A strand, two helices and a greasy groove: redesigning a minibinder for L-threonine dehydrogenase

The target is a bacterial L-threonine dehydrogenase, a member of the NAD-dependent epimerase/dehydratase family, and the sequence used here may be only one domain of it. The enzyme uses NAD+ to oxidize the amino acid threonine.

Target sequence: MYGVTKVAGELLCDYYHTKYGVDIRGVRFPGLISYKTLPSGGTTDYAVDIYYSAIKEGKYTCFIGQGTSMDMMYMPDAIEAIIQLMNTDPEKLIHRNAFNISAMAFEPEEIKEAIQKFIPDFEMTYEVDPVRQAIAESWPDSLNISCAQEEWGFCPKYDLHAMTQDMLTKLQEKLATTV

The binder is a 65-residue miniprotein, and this is where it begins.

Starting design: GYPLVPYPVDDPELIERRDSIIASFFRAAGYSEKEKGQAVEMIDAMVEEYGLPRSSAEKYKEALR

Modelled complex:
């Protein structure tokens, strides 16, 4: 769930813009997936862990339950989005912050199947962690991204297949240089 | 993750106010170590790919530590 401190920050940015003309913008990201940042065991980290395990071991034990769909975005799309918003003419913006953005939504079976197109023998099983599962189930039900699309042209380019291809390519290179 | 996105300006006073507000928010936001890493990745991209001043980036990174 989006934290109270982050919502208060969005309201303060609106205030500072109105009172002092300070232009700061903000977005609300879904789960972010990156090959550069190591997973830390967070709820969305299964979607990074799975790629490492697929390459290293050919198998993964998922701590999030089957059918649990979560909104996700590949980091290159997130970076392009913030640069695009950073460059948007202030006169085009109706909103200054709290833009919801999302690129894809998938559950563990779908990312497994995407990986299997590149690693056919990849296997996945489940050992659900109740704490992380409860957190996953508390995520927002829907995100309306129309403001980002309309005001600054948000248009992510990676779907699950494209992200899987790029993640596997980048991580295979990364792990080859460290082994 | 939850980045604030600076809009480029030329006025040094507005730059200082903008960066001070962003740094203050990063200190207060309670980011996890994962979220700090993601924020740093985005800040680095803004410097490398788009011309965010290095002095601004250093202020944001310091606030994230």
């Amino acid at each position: 769930m989006y934290g109270v401190t982050k919502v208060a920050g969005e309201l303060l940015c609106d205030y500072y813009h109105t009172k002092y003309g300070v232009d700061i913008r903000g977005v609300r990201f879904p789960g972010l997936i990156s090959y550069k940042t190591l997973p830390s065991g967070g709820t969305t980290d299964y979607a990074v862990d799975i790629y490492y395990s697929a390459i290293k071991e050919g198998k993964y034990t998922c701590f999030i339950g089957q059918g649990t769909s979560m909104d996700m975005m590949y980091m290159p799309d997130a970076i392009e989005a913030i640069i695009q918003l950073m460059n948007t003419d202030p006169e085009k913006l109706i909103h200054r912050n709290a833009f919801n953005i999302s690129a894809m939504a998938f559950e563990p079976e779908e990312i497994k199947e995407a990986i299997q197109k590149f690693i056919p023998d990849f296997e996945m099983t489940y050992e659900v962690d109740p704490v992380r599962q409860a957190i996953a189930e508390s995520w927002p039900d829907s995100l309306n991204i129309s403001c980002a699309q309309e005001e600054w042209g948000f248009c992510p380019k990676y779907d699950l297949h494209a992200m899987t291809q790029d993640m596997l390519t980048k991580l295979q290179e990364k792990l080859a240089t460290t082994v | 993750g939850y980045p604030l996105v600076p809009y480029p300006v030329d006025d040094p006073e507005l730059i200082e106010r903008r960066d001070s507000i962003i740094a203050s928010f990063f200190r207060a936001a309670g980011y996890s170590e994962k979220e700090k890493g993601q924020a740093v990745e985005m800040i680095d991209a803004m410097v490398e790919e788009y011309g965010l001043p290095r002095s601004s980036a250093e202020k944001y990174k310091e606030a994230l530590r």

The structures and the binding outcomes below all come from computer prediction; none has been measured in a laboratory.

In the predicted complex, the binder holds the target in three ways. Its first few residues form a strand that lies along a target strand running from I24 to F29, with backbone hydrogen bonds from binder V5 to target R25 and from binder Y7 to target D23. Its first helix sets I21, I22 and F25 near target Y16, I24, K6 and G9. Its second helix runs past a polar loop around target S34 to T37, then along a greasy target helix that includes M75, I79, I82, I83 and M86. Polar contacts frame that helix: binder K34 pairs with target D45, and binder E41 hydrogen-bonds to target S34 and T37.

The first design makes two changes to the start, Y7F and Y50I. Y7, in the loop after the binder's strand, packs against target D23, R25 and P90 and makes a backbone hydrogen bond to D23. Y50, late in the second helix, packs on I83, M86 and N87 and hydrogen-bonds to N87. The result is a poorer predicted binder, so the start remains the working design. F7 loses the backbone bond to D23 and shifts from P90 toward M86, while I50 keeps I83 and M86 but loses N87. Isoleucine has no polar group to offer an asparagine, which may be part of the cost, though the two changes can't be separated.

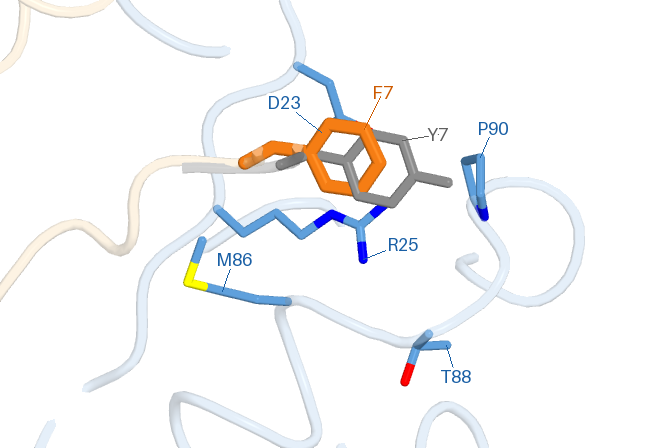
Close-up of Y7F, with the old side chain in gray, the new one in orange and target residues D23, R25, M86, T88 and P90 in blue. Dashes in these pictures mark polar contacts in a single prediction; some don't hold up in repeat predictions, and the text doesn't count them.

Another design combines A29D, M42F and M46V. A29, at the end of the first helix, only grazes target T5. M42 and M46 sit in the middle of the second helix, M42 against F29, M75 and I82, and M46 against I82 and M86. This trio is also a poorer predicted binder, and the working design is unchanged. The model doesn't settle on a placement for it, so there are no new contacts to read. Valine is smaller than methionine and may fill the groove less well, but any of the three changes could be responsible.

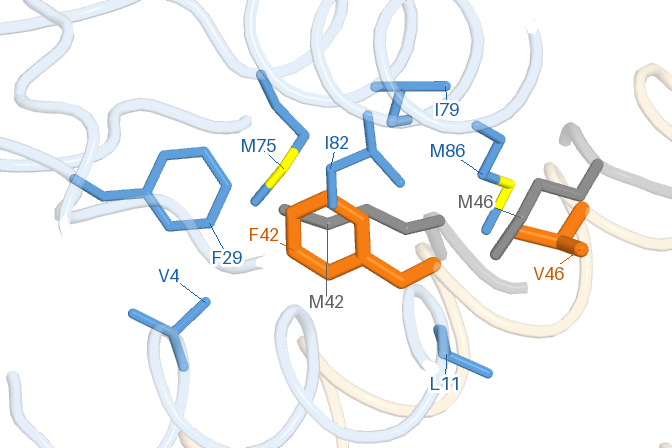
Close-up of M42F and M46V, with target residues V4, L11, F29, M75, I79, I82 and M86.

Now come L4Y and R18Q. L4, in the binder's strand, packs on target C13 and I24, and R18, on the first helix, packs on I24. With both changes made, the design is a better predicted binder and becomes the working design. Y4 keeps the same two neighbors. Q18 now packs on V22, and its side chain hydrogen-bonds to the backbone of D23. F25 also settles against L12 and C13, although binder Y2 loses its contacts. An uncharged, polar glutamine suits a backbone partner, which may help, but the pair was tested only together.

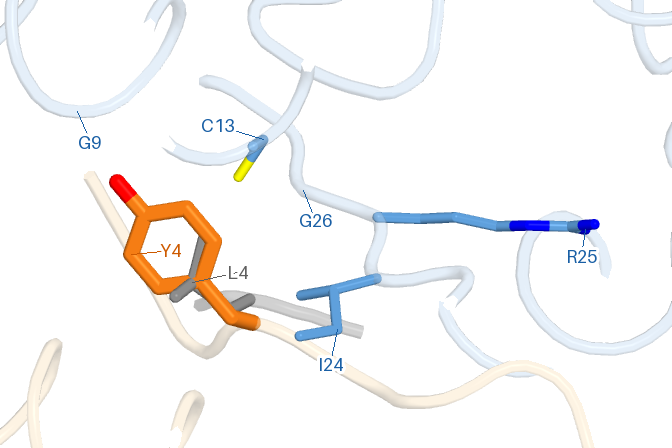
Close-up of L4Y, with target residues G9, C13, I24, R25 and G26.

The working design next takes E41Q and M46W. E41 reaches the polar loop, hydrogen-bonding to S34 and T37 and packing on K36 and M75, while M46 packs on I82 and M86. This design is a far poorer predicted binder, and neither change is kept. Its predicted pose is too uncertain to give contacts. Glutamine lacks the negative charge that glutamate can set beside the positive K36, a plausible loss, but the bulky tryptophan could be just as much to blame.

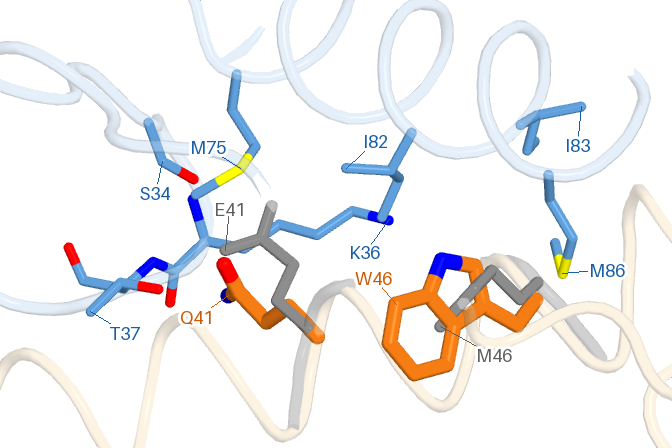
Close-up of E41Q and M46W laid onto the earlier design's pose, with target residues S34, K36, T37, M75, I82, I83 and M86.

E41Q appears again, this time with F25Y. F25, on the first helix, packs on L12, C13 and Y16, and E41 has the same loop contacts as before. Once more the design is a far poorer predicted binder, and the working design stands. Again no reliable placement emerges. E41Q has now accompanied two large drops with different partners, which fits a need for negative charge near K36 without proving it.

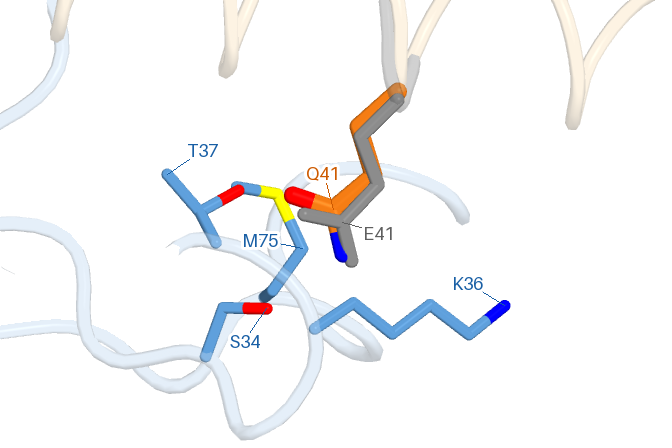
Close-up of E41Q laid onto the earlier design's pose, with target residues S34, K36, T37 and M75.

Three changes follow: P3A, E49R and Y50M. P3, in the strand, is only loosely in touch with R25, G26, F29 and I82. E49, on the second helix, brushes I79 and I83, and Y50 packs on I83, M86 and N87 with a hydrogen bond to N87. The combination is a better predicted binder, and all three changes are carried forward. A3 now makes a backbone hydrogen bond with V27, and G1 makes one with F29, so the strand pairing grows longer. R49 forms a salt bridge with E80, and M50 keeps all three packing partners. Opposite charges at 49 and E80 are a likely gain, since the original glutamate would have faced a like charge, but the strand may contribute as well.

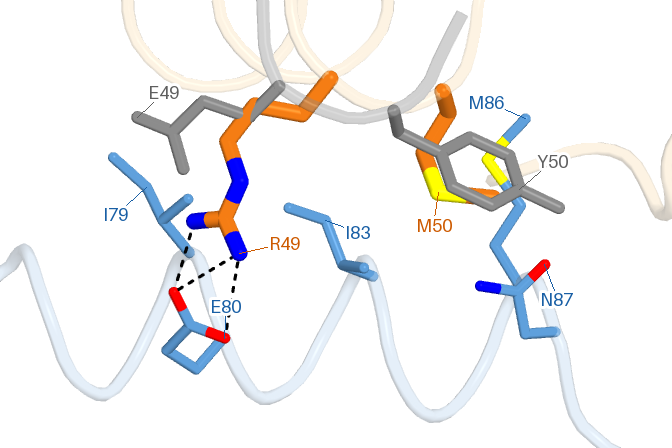
Close-up of Y50M and E49R, with target residues I79, E80, I83, M86 and N87.

P6M and I21Y are tried together. P6, near the end of the strand, packs on M86, while I21 packs on Y16, V22 and I24 from the first helix. The pair makes a far poorer predicted binder and is dropped. M6 leaves M86 for V22 and I24, while Y21 keeps its old neighbors. Q18 loses its hydrogen bond to the D23 backbone, and M50 comes away from M86. The larger side chains may be crowding a closely packed area, though which one matters more is unclear.

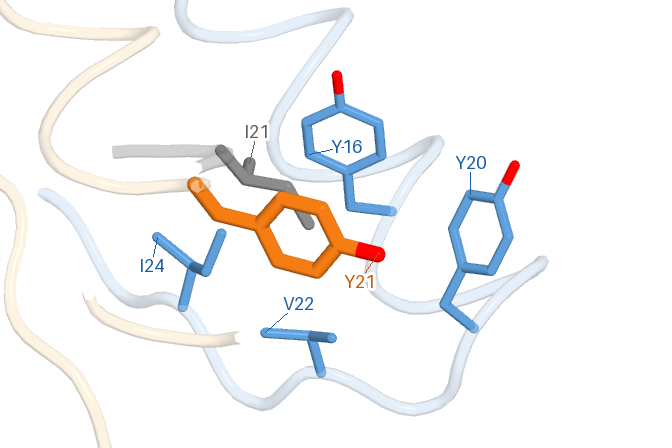
Close-up of I21Y, with target residues Y16, Y20, V22 and I24.

The following design carries V5M, Q38L and M50K. V5 hydrogen-bonds through its backbone to R25 and packs on M86. Q38, on the second helix, packs on L32 and M75, and M50 packs on I83, M86 and N87. The outcome is level with the working design, which therefore stays in place. M5 keeps the backbone bond and spreads over R25, I82, L85 and M86, and L38 adds T37 to its contacts, but K50 has no lasting contact. Added greasy surface at two positions may be offsetting the loss of a greasy side chain at the third.

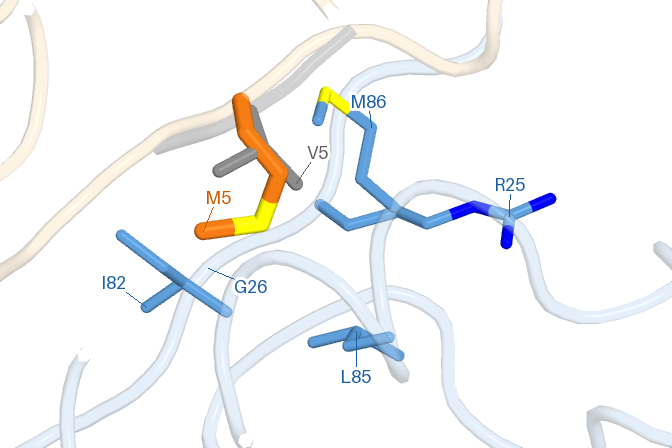
Close-up of V5M, with target residues R25, G26, I82, L85 and M86.

Y7N, I21Y and I22V come as a set. Y7 has its backbone bond to D23 and its packing on D23, R25 and P90; I21 packs on Y16, V22 and I24; and I22 packs on I24. This is a far poorer predicted binder, and the working design is kept. N7 still hydrogen-bonds to D23 but loses R25 and P90. V22 hardly reaches I24, while Y21 gains contacts with G9, L12 and C13 as F25 gives up L12 and C13. The new tyrosine seems to take space that the phenylalanine had filled, although the other two changes may also do harm.

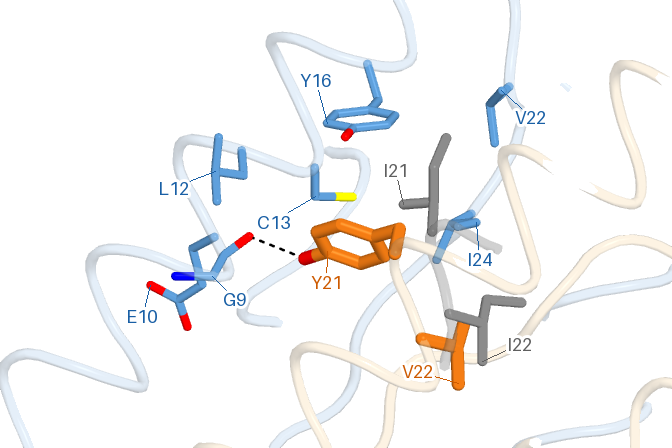
Close-up of I21Y and I22V, with target residues G9, E10, L12, C13, Y16, V22 and I24.

Two positions change in the next design, through A3L and Q38Y. A3 pairs with V27 through its backbone and packs on F29, and Q38 packs on L32 and M75. Together they give a better predicted binder, which becomes the working design. L3 keeps the backbone pairing and adds I82 to its packing. Y38 hydrogen-bonds to the backbone of L32 and also touches S34, T37 and M75. Both new side chains are larger and cover more of the target, a reasonable source of the gain, but their shares can't be divided.

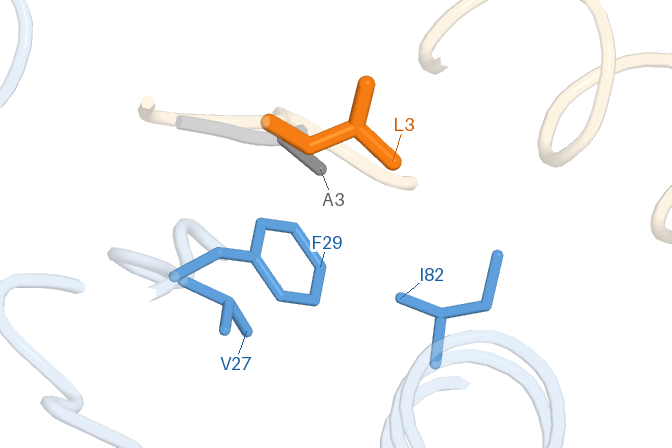
Close-up of A3L, with target residues V27, F29 and I82.

Y7F returns, joined by L14K. Y7 still has its backbone bond to D23 and its packing on D23, R25 and P90, whereas L14, at the start of the first helix, has no steady contact. The design comes out about even with the working design, so neither change is adopted. F7 now pairs with R25 instead of D23 and packs on I82 and M86, and L3 pairs with F29 instead of V27. K14 packs on G21 and V22. The strand seems to have shifted along its partner, trading one set of contacts for a similar one.

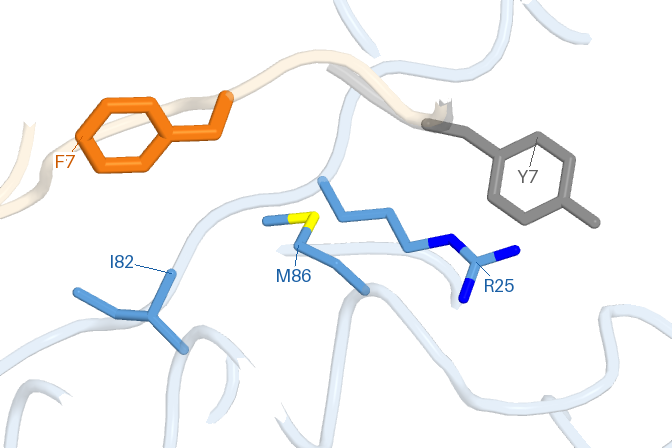
Close-up of Y7F, with the old binder laid onto the new pose and target residues R25, I82 and M86.

P6I and F25L make up another design. P6 packs on M86, and F25 packs on G9, L12 and C13. The outcome is a far poorer predicted binder, and the working design doesn't change. I6 only skims D23, I24 and M86. L25 keeps L12 but swaps G9 and C13 for Y16 and I24, and Q18 again loses its bond to the D23 backbone. Leucine is smaller than phenylalanine and covers less, yet the proline change may matter more.

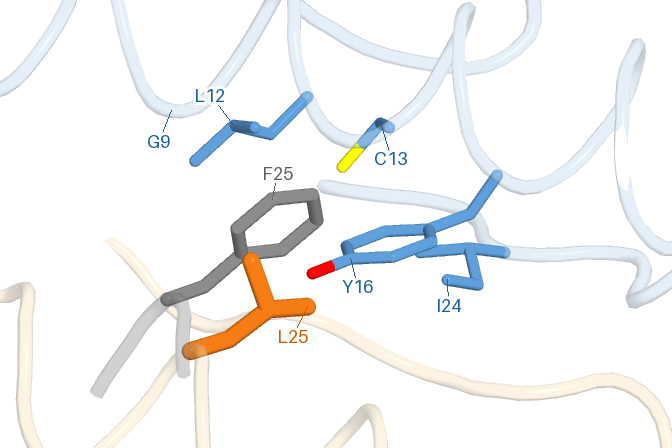
Close-up of F25L, with target residues G9, L12, C13, Y16 and I24.

Next are R49L, M50Y and R54E. R49 holds its salt bridge with E80 and packs on I83, M50 packs on I83, M86 and N87, and R54, beyond the second helix, touches nothing steadily. The three together are a poorer predicted binder, and the working design holds. L49 has no steady contact, Y50 loses N87, and E54 is as detached as R54 was. Leucine can't replace a charge pair, so losing the bridge to E80 is the likeliest cost, though not an isolated one.

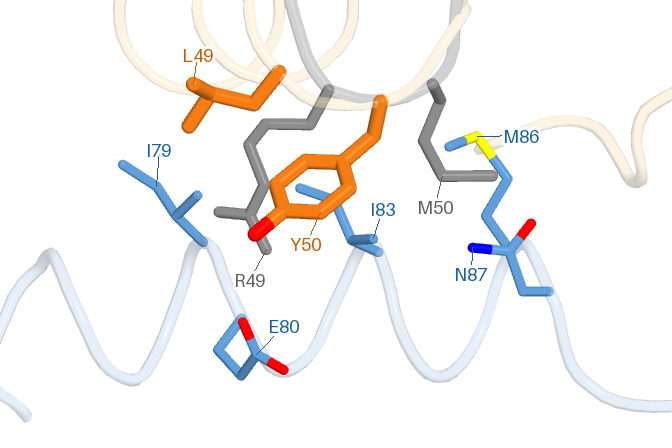
Close-up of M50Y and R49L, with target residues I79, E80, I83, M86 and N87.

L3R is paired with K34G. L3 makes its backbone pairing with V27 and packs on F29 and I82, while K34, at the start of the second helix, hydrogen-bonds to T44 and forms a salt bridge with D45. This design is a far poorer predicted binder, and both changes are left behind. R3 loses the pairing and merely grazes M86. G34 has only a backbone hydrogen bond to S40. Arginine's charge is a poor match for the greasy spot that leucine filled, and glycine has no side chain to pair with D45, so either change could hurt.

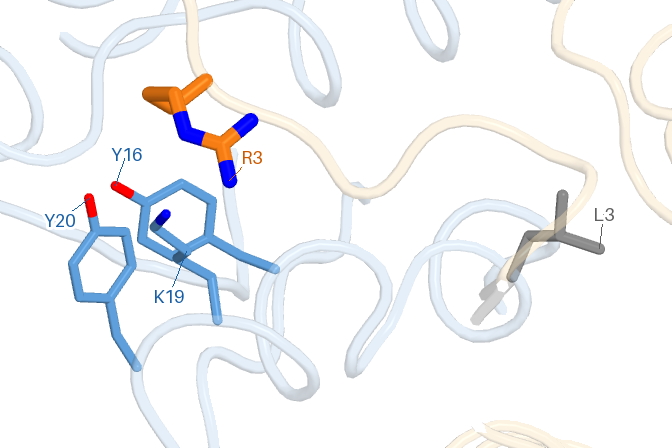
Close-up of L3R, with the old binder laid onto the new pose and target residues Y16, K19 and Y20.

Y7F is tested again, here alongside F25H and E48R. Y7 and F25 have the contacts already described, and E48, on the second helix, has no steady contact. The prediction is essentially a tie, and the working design stays. F7 keeps every contact of the tyrosine, R48 remains free, and H25 loses its hold on G9, L12 and C13. The contacts don't explain why that loss costs so little.

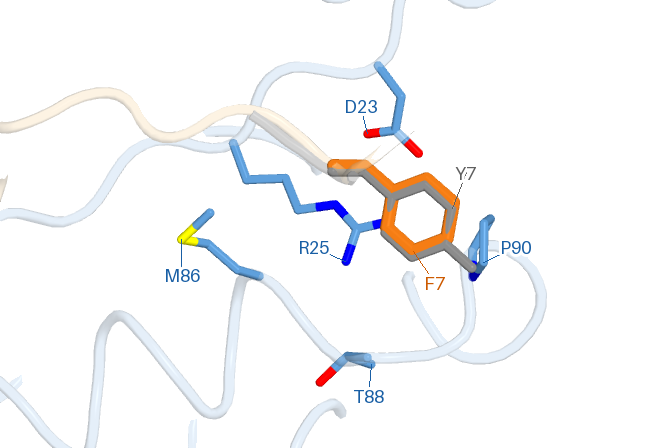
Close-up of Y7F, with target residues D23, R25, M86, T88 and P90.

P6Y, I21V and F25M are made together. P6 packs on M86, I21 on Y16 and I24, and F25 on G9, L12 and C13. The result is a far poorer predicted binder, and none of the three is kept. Y6 only brushes D23, I24 and M86, V21 keeps both neighbors, and M25 moves to Y16 and I24. Q18 loses its bond to the D23 backbone, and M46 loses I82. A bulky tyrosine in place of a compact proline may disturb this corner, but the design can't say so alone.

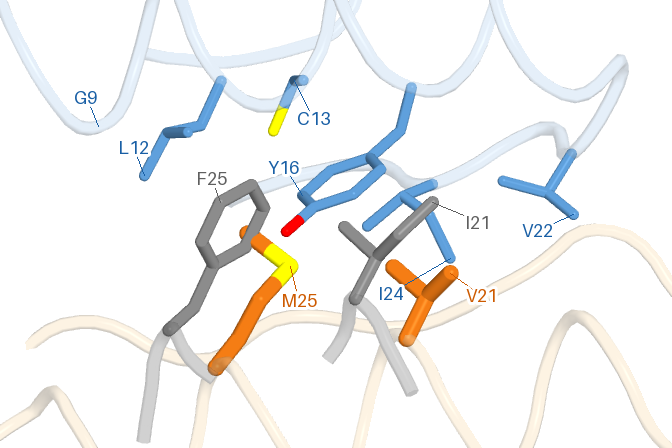
Close-up of F25M and I21V, with target residues G9, L12, C13, Y16, V22 and I24.

The best design overall is therefore the one reached with A3L and Q38Y. It differs from the start by P3L, L4Y, R18Q, Q38Y, E49R and Y50M, and it is a far better predicted binder than the start.

Final design: GYLYVPYPVDDPELIERQDSIIASFFRAAGYSEKEKGYAVEMIDAMVERMGLPRSSAEKYKEALR

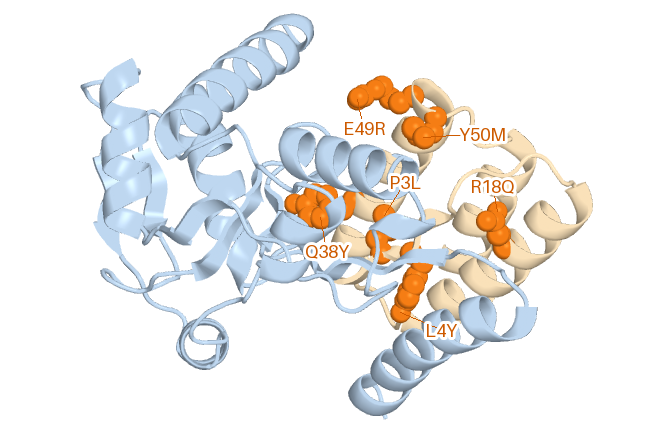
The whole final complex, with the target in pale blue, the binder in pale orange and the side chains that differ from the start as orange spheres.

What does this target want from a binder? First, the predictions favor a strand paired with target residues 23 to 29. Position 3 does best with a greasy side chain that reaches F29 and I82, and arginine there goes with a large loss. Position 6 is best left as proline: methionine, isoleucine and tyrosine each came with a large drop and a lost bond between Q18 and the D23 backbone, though always with other changes. Phenylalanine at position 7 looks tolerable, since two of its three designs tie.

On the first helix, the predictions favor glutamine at 18 and isoleucine at 21, where both tyrosine and valine appear only in much poorer designs. Position 25 is less clear, because histidine ties while tyrosine, leucine and methionine sit in designs that fall far behind.

On the second helix, glutamate at 41 looks worth keeping for the polar loop near K36, and lysine at 34 for D45. Tyrosine suits position 38, where it can cover L32 and M75 and still reach a backbone. Arginine at 49 answers E80, and methionine at 50 suits the greasy surface of I83 and M86, although lysine there is part of a tie. Methionine also remains the safer choice at 42 and 46. What to avoid, on these predictions, is charge against the greasy patches, loss of charge where the target offers a partner, and extra bulk where the first helix and the strand already fit closely. Most of these changes were tested in company, so each lesson is a lead to test one change at a time.